# Reshaping a nanobody against an archaeal Lrp/AsnC regulator

The target is an Lrp/AsnC family transcriptional regulator from a Candidatus Bathyarchaeota archaeon, possibly just one domain of it.

Target sequence: MNLKSGSEDEVCEALTEYPEVKEVAVIYGEYDALIKVKTENMKSLDTFIIEKLRSIPNIFLTATMLIAKQYK

Starting nanobody: QVQLVESGGGLVQAGGSLRLSCAASGFTSPPSLMAWYRQAPGKEREWVAAITRSGRYTKYADSVKGRFTISRDNAKNTVYLQMNSLKPEDTAVYYCYVPRGGDYWGQGTQVTVSA

Predicted complex (target, then binder):
């Protein structure tokens, strides 16, 4: 996710409060923050993105990646 | 126990205004996000507006931008929705929402806008 400058703490704090969000981190690189989201299925993930994530102020750009297999 | 109680709904003519309130109780500190959603008969619930803890950062659905204003008073743990220039398509049950740890929803308050 890319965040508007100066809003990182409030946006990330809001993200930690959602049950679907398991991890929130401010990171270095092309993106400003990383979140790990867990839902029961793809429909629940779409609902979270459209209904909840998109409602959060000051998130400028997002990229979604699905974990196909987790080794650790 | 966490409780969200909406108030301020009612019947109003198109072009009129209403101010909704949602009093939140049972939280030990102000929630980082508070939001309003609405559900019209026969439709899915849709997001309307959101506000962060400081009140500094807000976001609105395109359908209400410029007409609705969200605000909060952390001393009262209350979020407000000022609805101006109301249209019949704004008719819905309006719900207060707090995601903190449990997806808390209020009971809803009916807003009816007559032509």
């Amino acid at each position: 996710m890319n965040l508007k400058s100066g809003s990182e703490d409030e946006v990330c704090e809001a993200l930690t409060e959602y049950p679907e969000v398991k991890e929130v981190a401010v990171i270095y690189g092309e993106y400003d923050a990383l979140i790990k989201v867990k839902t029961e299925n793809m429909k629940s993930l779409d609902t979270f993105i459209i209904e909840k994530l998109r409602s959060i102020p000051n998130i400028f750009l997002t990229a979604t990646m699905l974990i196909a297999k987790q080794y650790k | 126990q966490v409780q969200l109680v909406e108030s301020g709904g009612g019947l109003v003519q198109a072009g009129g205004s209403l101010r909704l309130s949602c009093a939140a109780s049972g939280f030990t500190s102000p929630p980082s996000l508070m939001a309003w959603y609405r559900q019209a008969p026969g439709k899915e619930r849709e997001w309307v507006a959101a506000i962060t803890r400081s009140g500094r950062y807000t976001k609105y659905a395109d359908s209400v931008k410029g007409r609705f204003t969200i605000s909060r008073d952390n001393a009262k743990n209350t979020v407000y929705l000022q609805m101006n220039s109301l249209k019949p398509e704004d008719t819905a049950v309006y719900y207060c929402y707090v995601p903190r740890g449990g997806d808390y929803w209020g009971q809803g308050t009916q807003v009816t806008v007559s032509a």

Residues are numbered sequentially along each chain, without an antibody numbering scheme. All structures, and all verdicts on whether a change helps binding, come from computation rather than measurement.

The nanobody sits against an acidic helix carrying target Glu10, Glu13 and Glu17. CDR1 lies over target Ala14 and Tyr18, while CDR2 reaches from Glu10 to the target's Ser55 and Pro57. In CDR3, Arg100 and Asp103 form salt bridges with target Glu17 and Lys52, respectively. Framework Tyr37 and Trp47 also touch the target. This design is the first lead, and each variant is built on and compared with the current lead.

## 1. S54A and Y97M

With S54A in CDR2 and Y97M in CDR3, predicted binding is much weaker. Binder Ser54 hydrogen-bonds to target Glu10, and alanine lacks its hydroxyl; binder Tyr97 only grazes target Tyr18 and Lys52. The variant has no reliable modelled pose, and either change could be responsible.

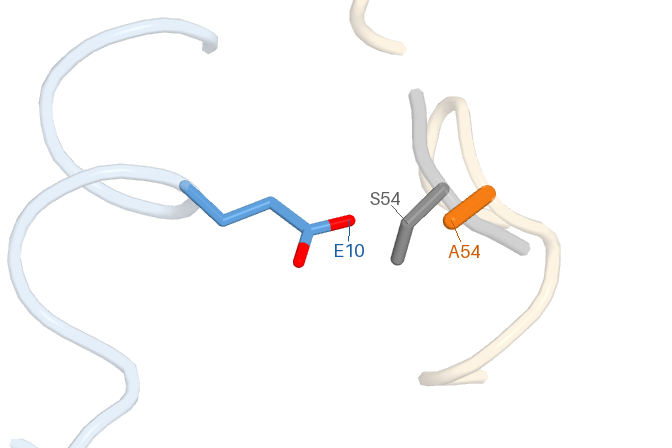
S54A near target Glu10, with the old side chain gray, the new one orange and target residues blue. In every panel, a dashed line is a polar contact in that particular model; the discussion ignores those that don't recur across predictions.

## 2. A50T and T52Y

The CDR2 changes A50T and T52Y are predicted to improve binding. Where Ala50 hardly reaches the target, Thr50 hydrogen-bonds to the backbone of target Ser55 and rests against Pro57. Binder Tyr52 gives up threonine's hydrogen bond to target Glu10, but extends its packing to Val11 and Ala14 and bonds to the Pro57 backbone. Fuller coverage of this rather nonpolar patch plausibly explains the gain. Both changes are carried forward.

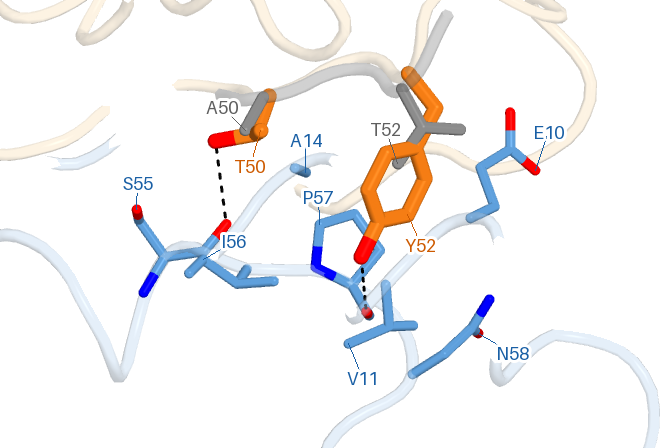
A50T and T52Y with target Glu10, Val11, Ala14, Ser55 and Pro57.

## 3. Y52R and Y57I

Predicted affinity is far lower with Y52R and Y57I in CDR2. These remove the ring covering target Val11, Ala14 and Pro57, along with the ring lying against target Lys4, Ser7 and Asn58. The aromatic surface may be hard to replace, but no dependable pose emerges to show what the new side chains do.

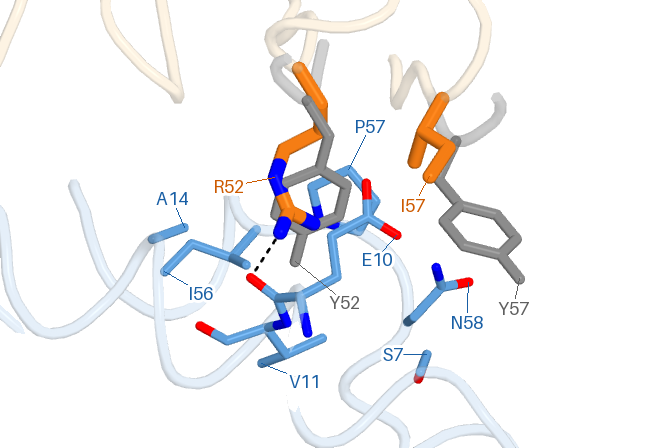
Y52R and Y57I among target Ser7, Glu10, Val11, Ala14, Pro57 and Asn58.

## 4. S32K

S32K in CDR1 leaves predicted binding essentially unchanged. Serine touches target Ala14 and hydrogen-bonds to Glu17 through both side chain and backbone. Lysine keeps the backbone bond and adds packing on target Glu13 and Glu17, without forming a salt bridge. The trade seems even, and the lead keeps serine.

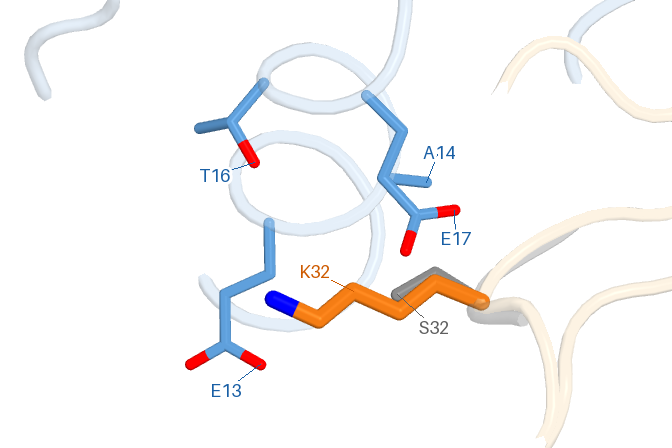
S32K beside target Glu13, Ala14, Thr16 and Glu17.

## 5. S32Y and T50A

Combining S32Y with T50A is predicted to impair binding. Binder Tyr32 spreads over the helix much as lysine does, likewise losing serine's side-chain hydrogen bond. Ala50 gives up the bond to target Ser55 and most contact with Pro57. That loss is the likelier cause, though it is not tested alone.

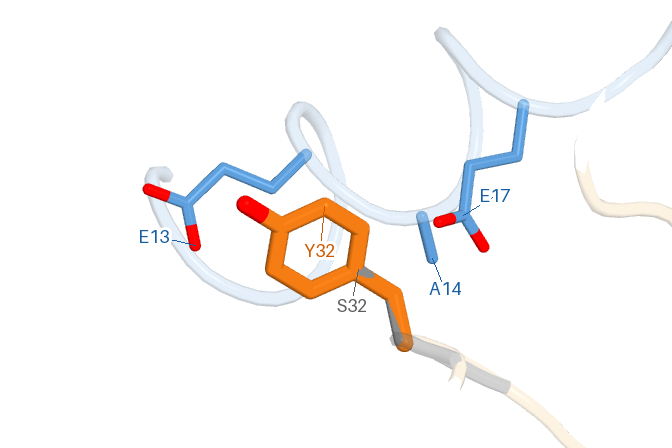
S32Y against target Glu13, Ala14 and Glu17.

## 6. S32E and T50A

Predicted binding is reduced with S32E and T50A. Ala50 again loses threonine's hold on target Ser55 and Pro57. Binder Glu32 packs along the helix but brings a negative charge close to target Glu13, and neighbouring binder Leu33 slips off target Ala14 and Ile56. Repulsion may add to the cost.

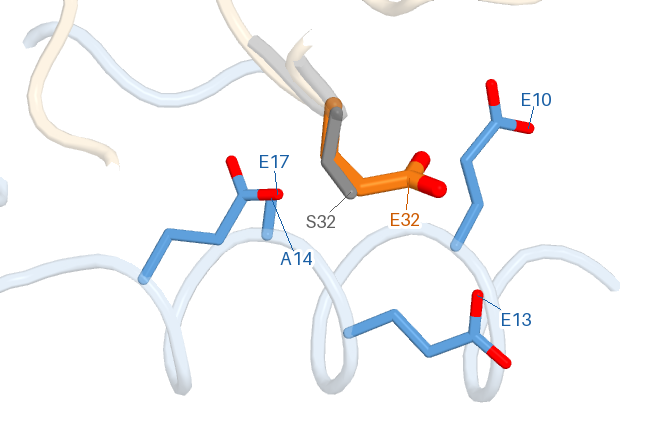
S32E near target Glu10, Glu13, Ala14 and Glu17.

## 7. G102H and D103R

G102H and D103R in CDR3 give weaker predicted binding. Binder Gly102 only brushes target Pro19, whereas Asp103 packs against it and pairs with target Lys52. Neither replacement holds a lasting contact. Losing the salt bridge probably outweighs any relief from removing an acid near target Glu20.

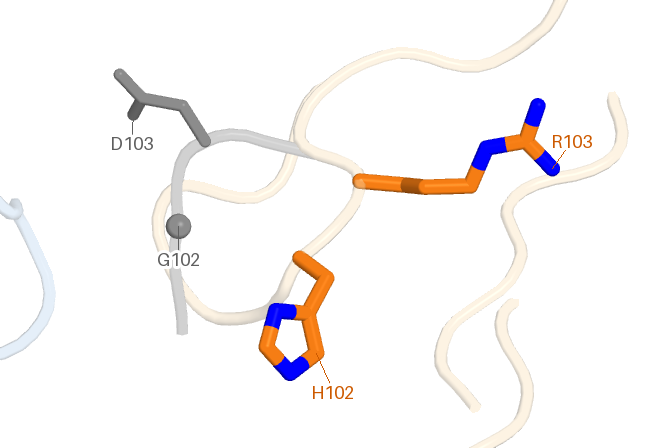
G102H and D103R, with the old binder overlaid on the new pose and no target residue near enough to draw.

## 8. R56N

Predicted affinity stays about level with R56N in CDR2. The arginine only skims target Glu10 and the asparagine makes no persistent contact, so this position appears to contribute little. The change is not kept.

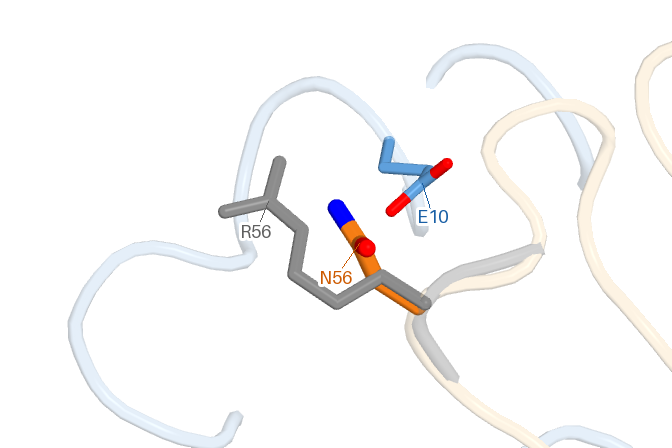
R56N near target Glu10.

## 9. P31L

With P31L in CDR1, predicted affinity is lower. Proline and leucine both make only glancing contact with target Glu17, so local contacts do not explain it. Farther away, framework Tyr37 loses its packing on target Glu51 and Arg45 its salt bridge to that residue. Proline may help set the loop's shape and hence the nanobody's seating.

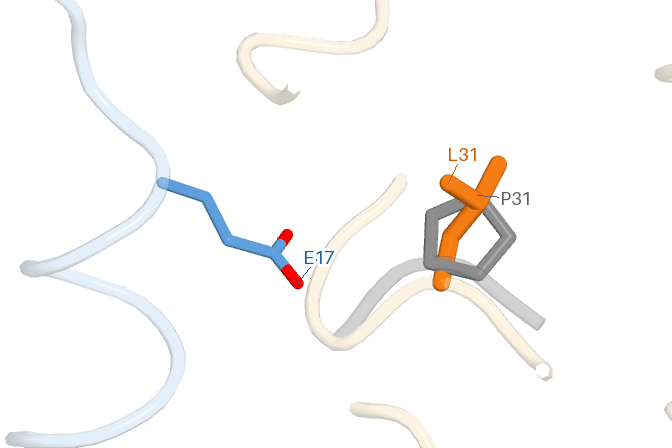
P31L near target Glu17.

## 10. S32H

S32H makes no appreciable difference to predicted binding. Histidine lies across target Glu13, Ala14 and Glu17, keeping the backbone hydrogen bond but losing serine's side-chain one. As with lysine, extra packing seems only to compensate, and serine stays.

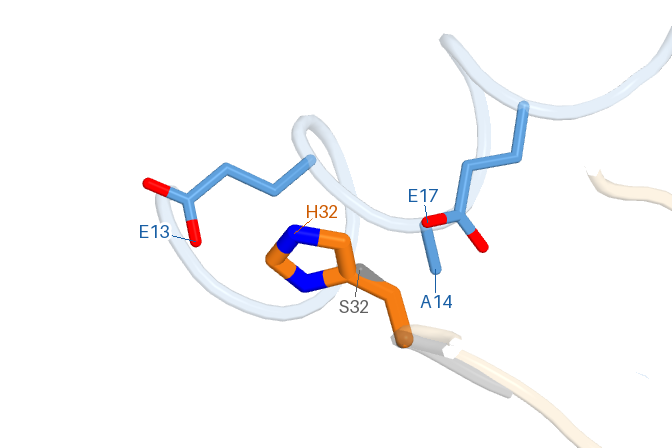
S32H against target Glu13, Ala14 and Glu17.

## 11. G102R

G102R in CDR3 makes predicted binding stronger. Like glycine, the arginine barely reaches target Pro19, and it only grazes Glu17. Its neighbours engage more closely, however: binder Pro99 packs on target Glu17, and Arg100 and Gly101 make backbone-to-backbone hydrogen bonds with it, while Ser32 loses its bonds there. The benefit may come from a better-placed loop or from positive charge near an acidic surface. This becomes the current lead.

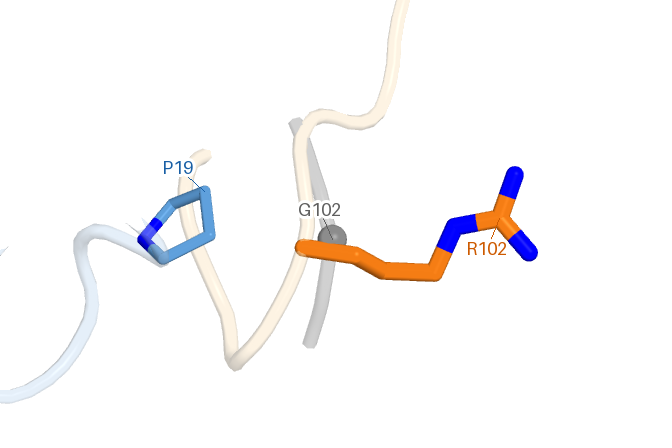
G102R near target Pro19.

## 12. S32Y and Y52T

Predicted binding is about the same with S32Y and Y52T. Binder Tyr32 extends serine's contact with target Ala14 to Glu13 and Glu17. Binder Thr52 gives up target Val11, Ala14 and the Pro57 backbone bond but recovers its hydrogen bond to Glu10, and binder Arg53 pairs with Glu13. Tyrosine at 52 is therefore dispensable in this combination. Neither change is kept.

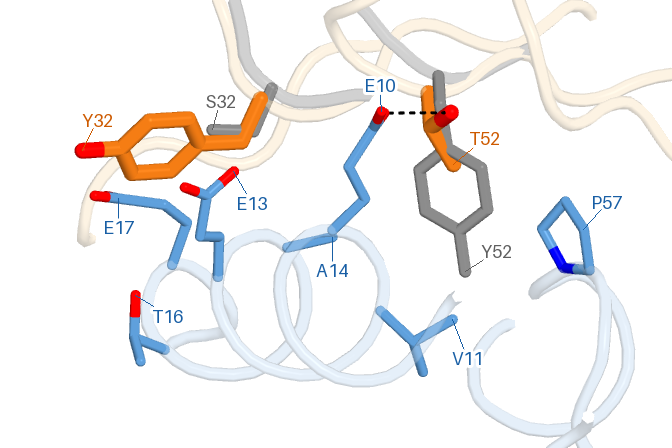
S32Y and Y52T with target Glu10, Val11, Glu13, Ala14, Glu17 and Pro57.

## 13. S32K and T58L

Predicted affinity is higher with S32K in CDR1 and T58L in CDR2. Serine in this lead touches only target Ala14, whereas lysine also packs on Glu13 and Glu17 and now forms a salt bridge with Glu17. At binder position 58, both threonine and leucine scarcely meet target Pro57. The salt bridge is an appealing explanation, but S32K alone was neutral in an earlier lead, and leucine may contribute. Both are carried forward.

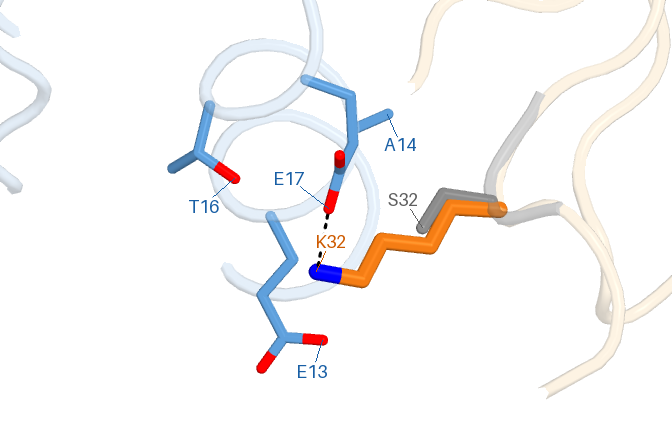
S32K with target Glu13, Ala14, Thr16 and Glu17.

## 14. T50S and Y97N

T50S with Y97N is predicted to impair binding severely. Binder Ser50 preserves threonine's contacts with target Ser55 and Pro57. Asn97, however, loses tyrosine's packing on target Tyr18, and binder Leu33 comes away from Ala14 and Tyr18. This suggests the ring supports a hydrophobic cluster, although the two changes are not separated.

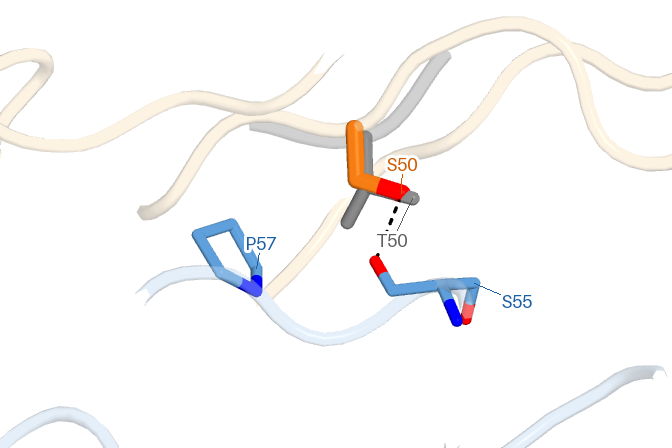
T50S beside target Ser55 and Pro57.

## 15. T50Y

Predicted binding is greatly reduced by T50Y. The tyrosine still packs on target Pro57 and hydrogen-bonds to Ser55, though no longer to its backbone. Binder Arg45 loses its salt bridge with target Glu51, and binder Glu44 moves near that acid. The ring is probably too bulky here and shifts the framework.

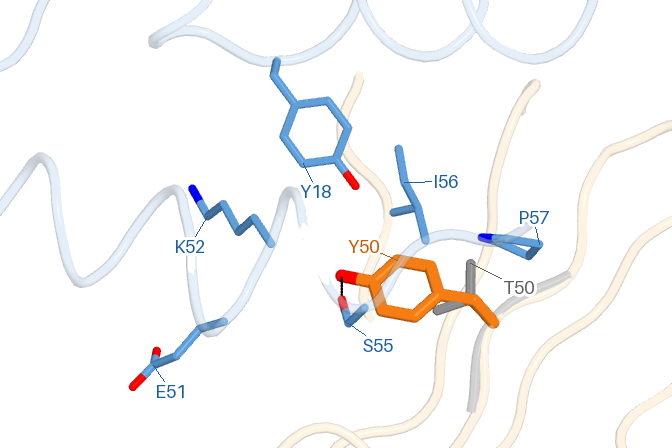
T50Y among target Tyr18, Glu51, Lys52, Ser55, Ile56 and Pro57.

## 16. P99E

P99E in CDR3 gives far weaker predicted binding. Glutamate keeps proline's contact with target Tyr18 and gains a salt bridge to Lys52, but leaves Glu17 and approaches the like-charged Glu20. Binder Tyr97 loses target Tyr18, and Arg45 loses target Glu51. Repulsion and a looser loop may together outweigh the new ion pair.

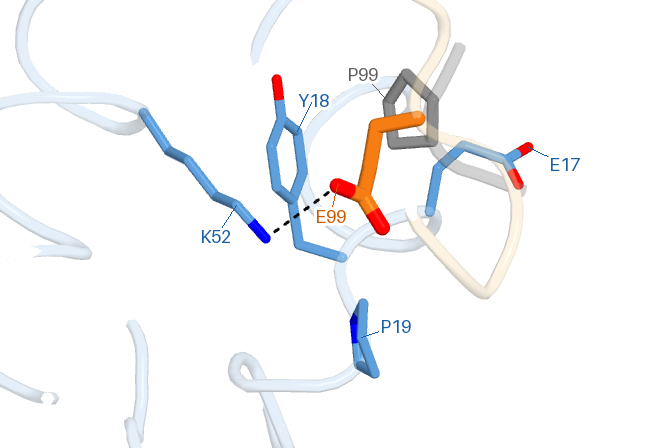
P99E with target Glu17, Tyr18, Pro19 and Lys52.

## The final design

The best design is variant 13, carrying S32K, A50T, T52Y, T58L and G102R. Its predicted binding is much stronger than that of the starting nanobody, and its interface is modelled with confidence.

Final sequence: QVQLVESGGGLVQAGGSLRLSCAASGFTSPPKLMAWYRQAPGKEREWVATIYRSGRYLKYADSVKGRFTISRDNAKNTVYLQMNSLKPEDTAVYYCYVPRGRDYWGQGTQVTVSA

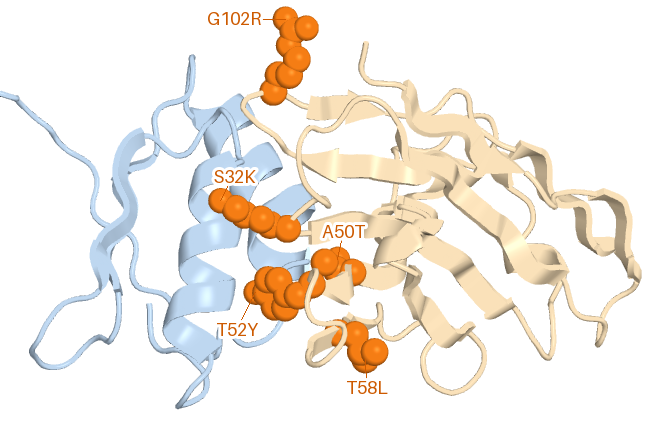
The final complex, with the target pale blue, the binder pale orange and side chains that differ from the start as orange spheres.

## What this target wants

Along the acidic helix, the predictions favor basic and hydrogen-bonding partners: binder Lys32, Arg100 and the CDR3 backbone at target Glu17, Arg102 nearby, and Ser54 at target Glu10. Around the target's Ser55 and Pro57, they favor a small hydroxyl-bearing residue at binder position 50. Binder Tyr52 and Tyr57 supply broad packing, though threonine can serve at 52 alongside Tyr32.

Target Tyr18 appears to want the nonpolar company of binder Leu33, Tyr97 and Pro99. The favored designs also keep binder Asp103 paired with target Lys52, and Tyr37 and Arg45 against target Glu51. The predictions argue against bulk at binder position 50, leucine in place of Pro31, glutamate in place of Pro99 and, less certainly, an acid at 32 or the loss of the ring at 97.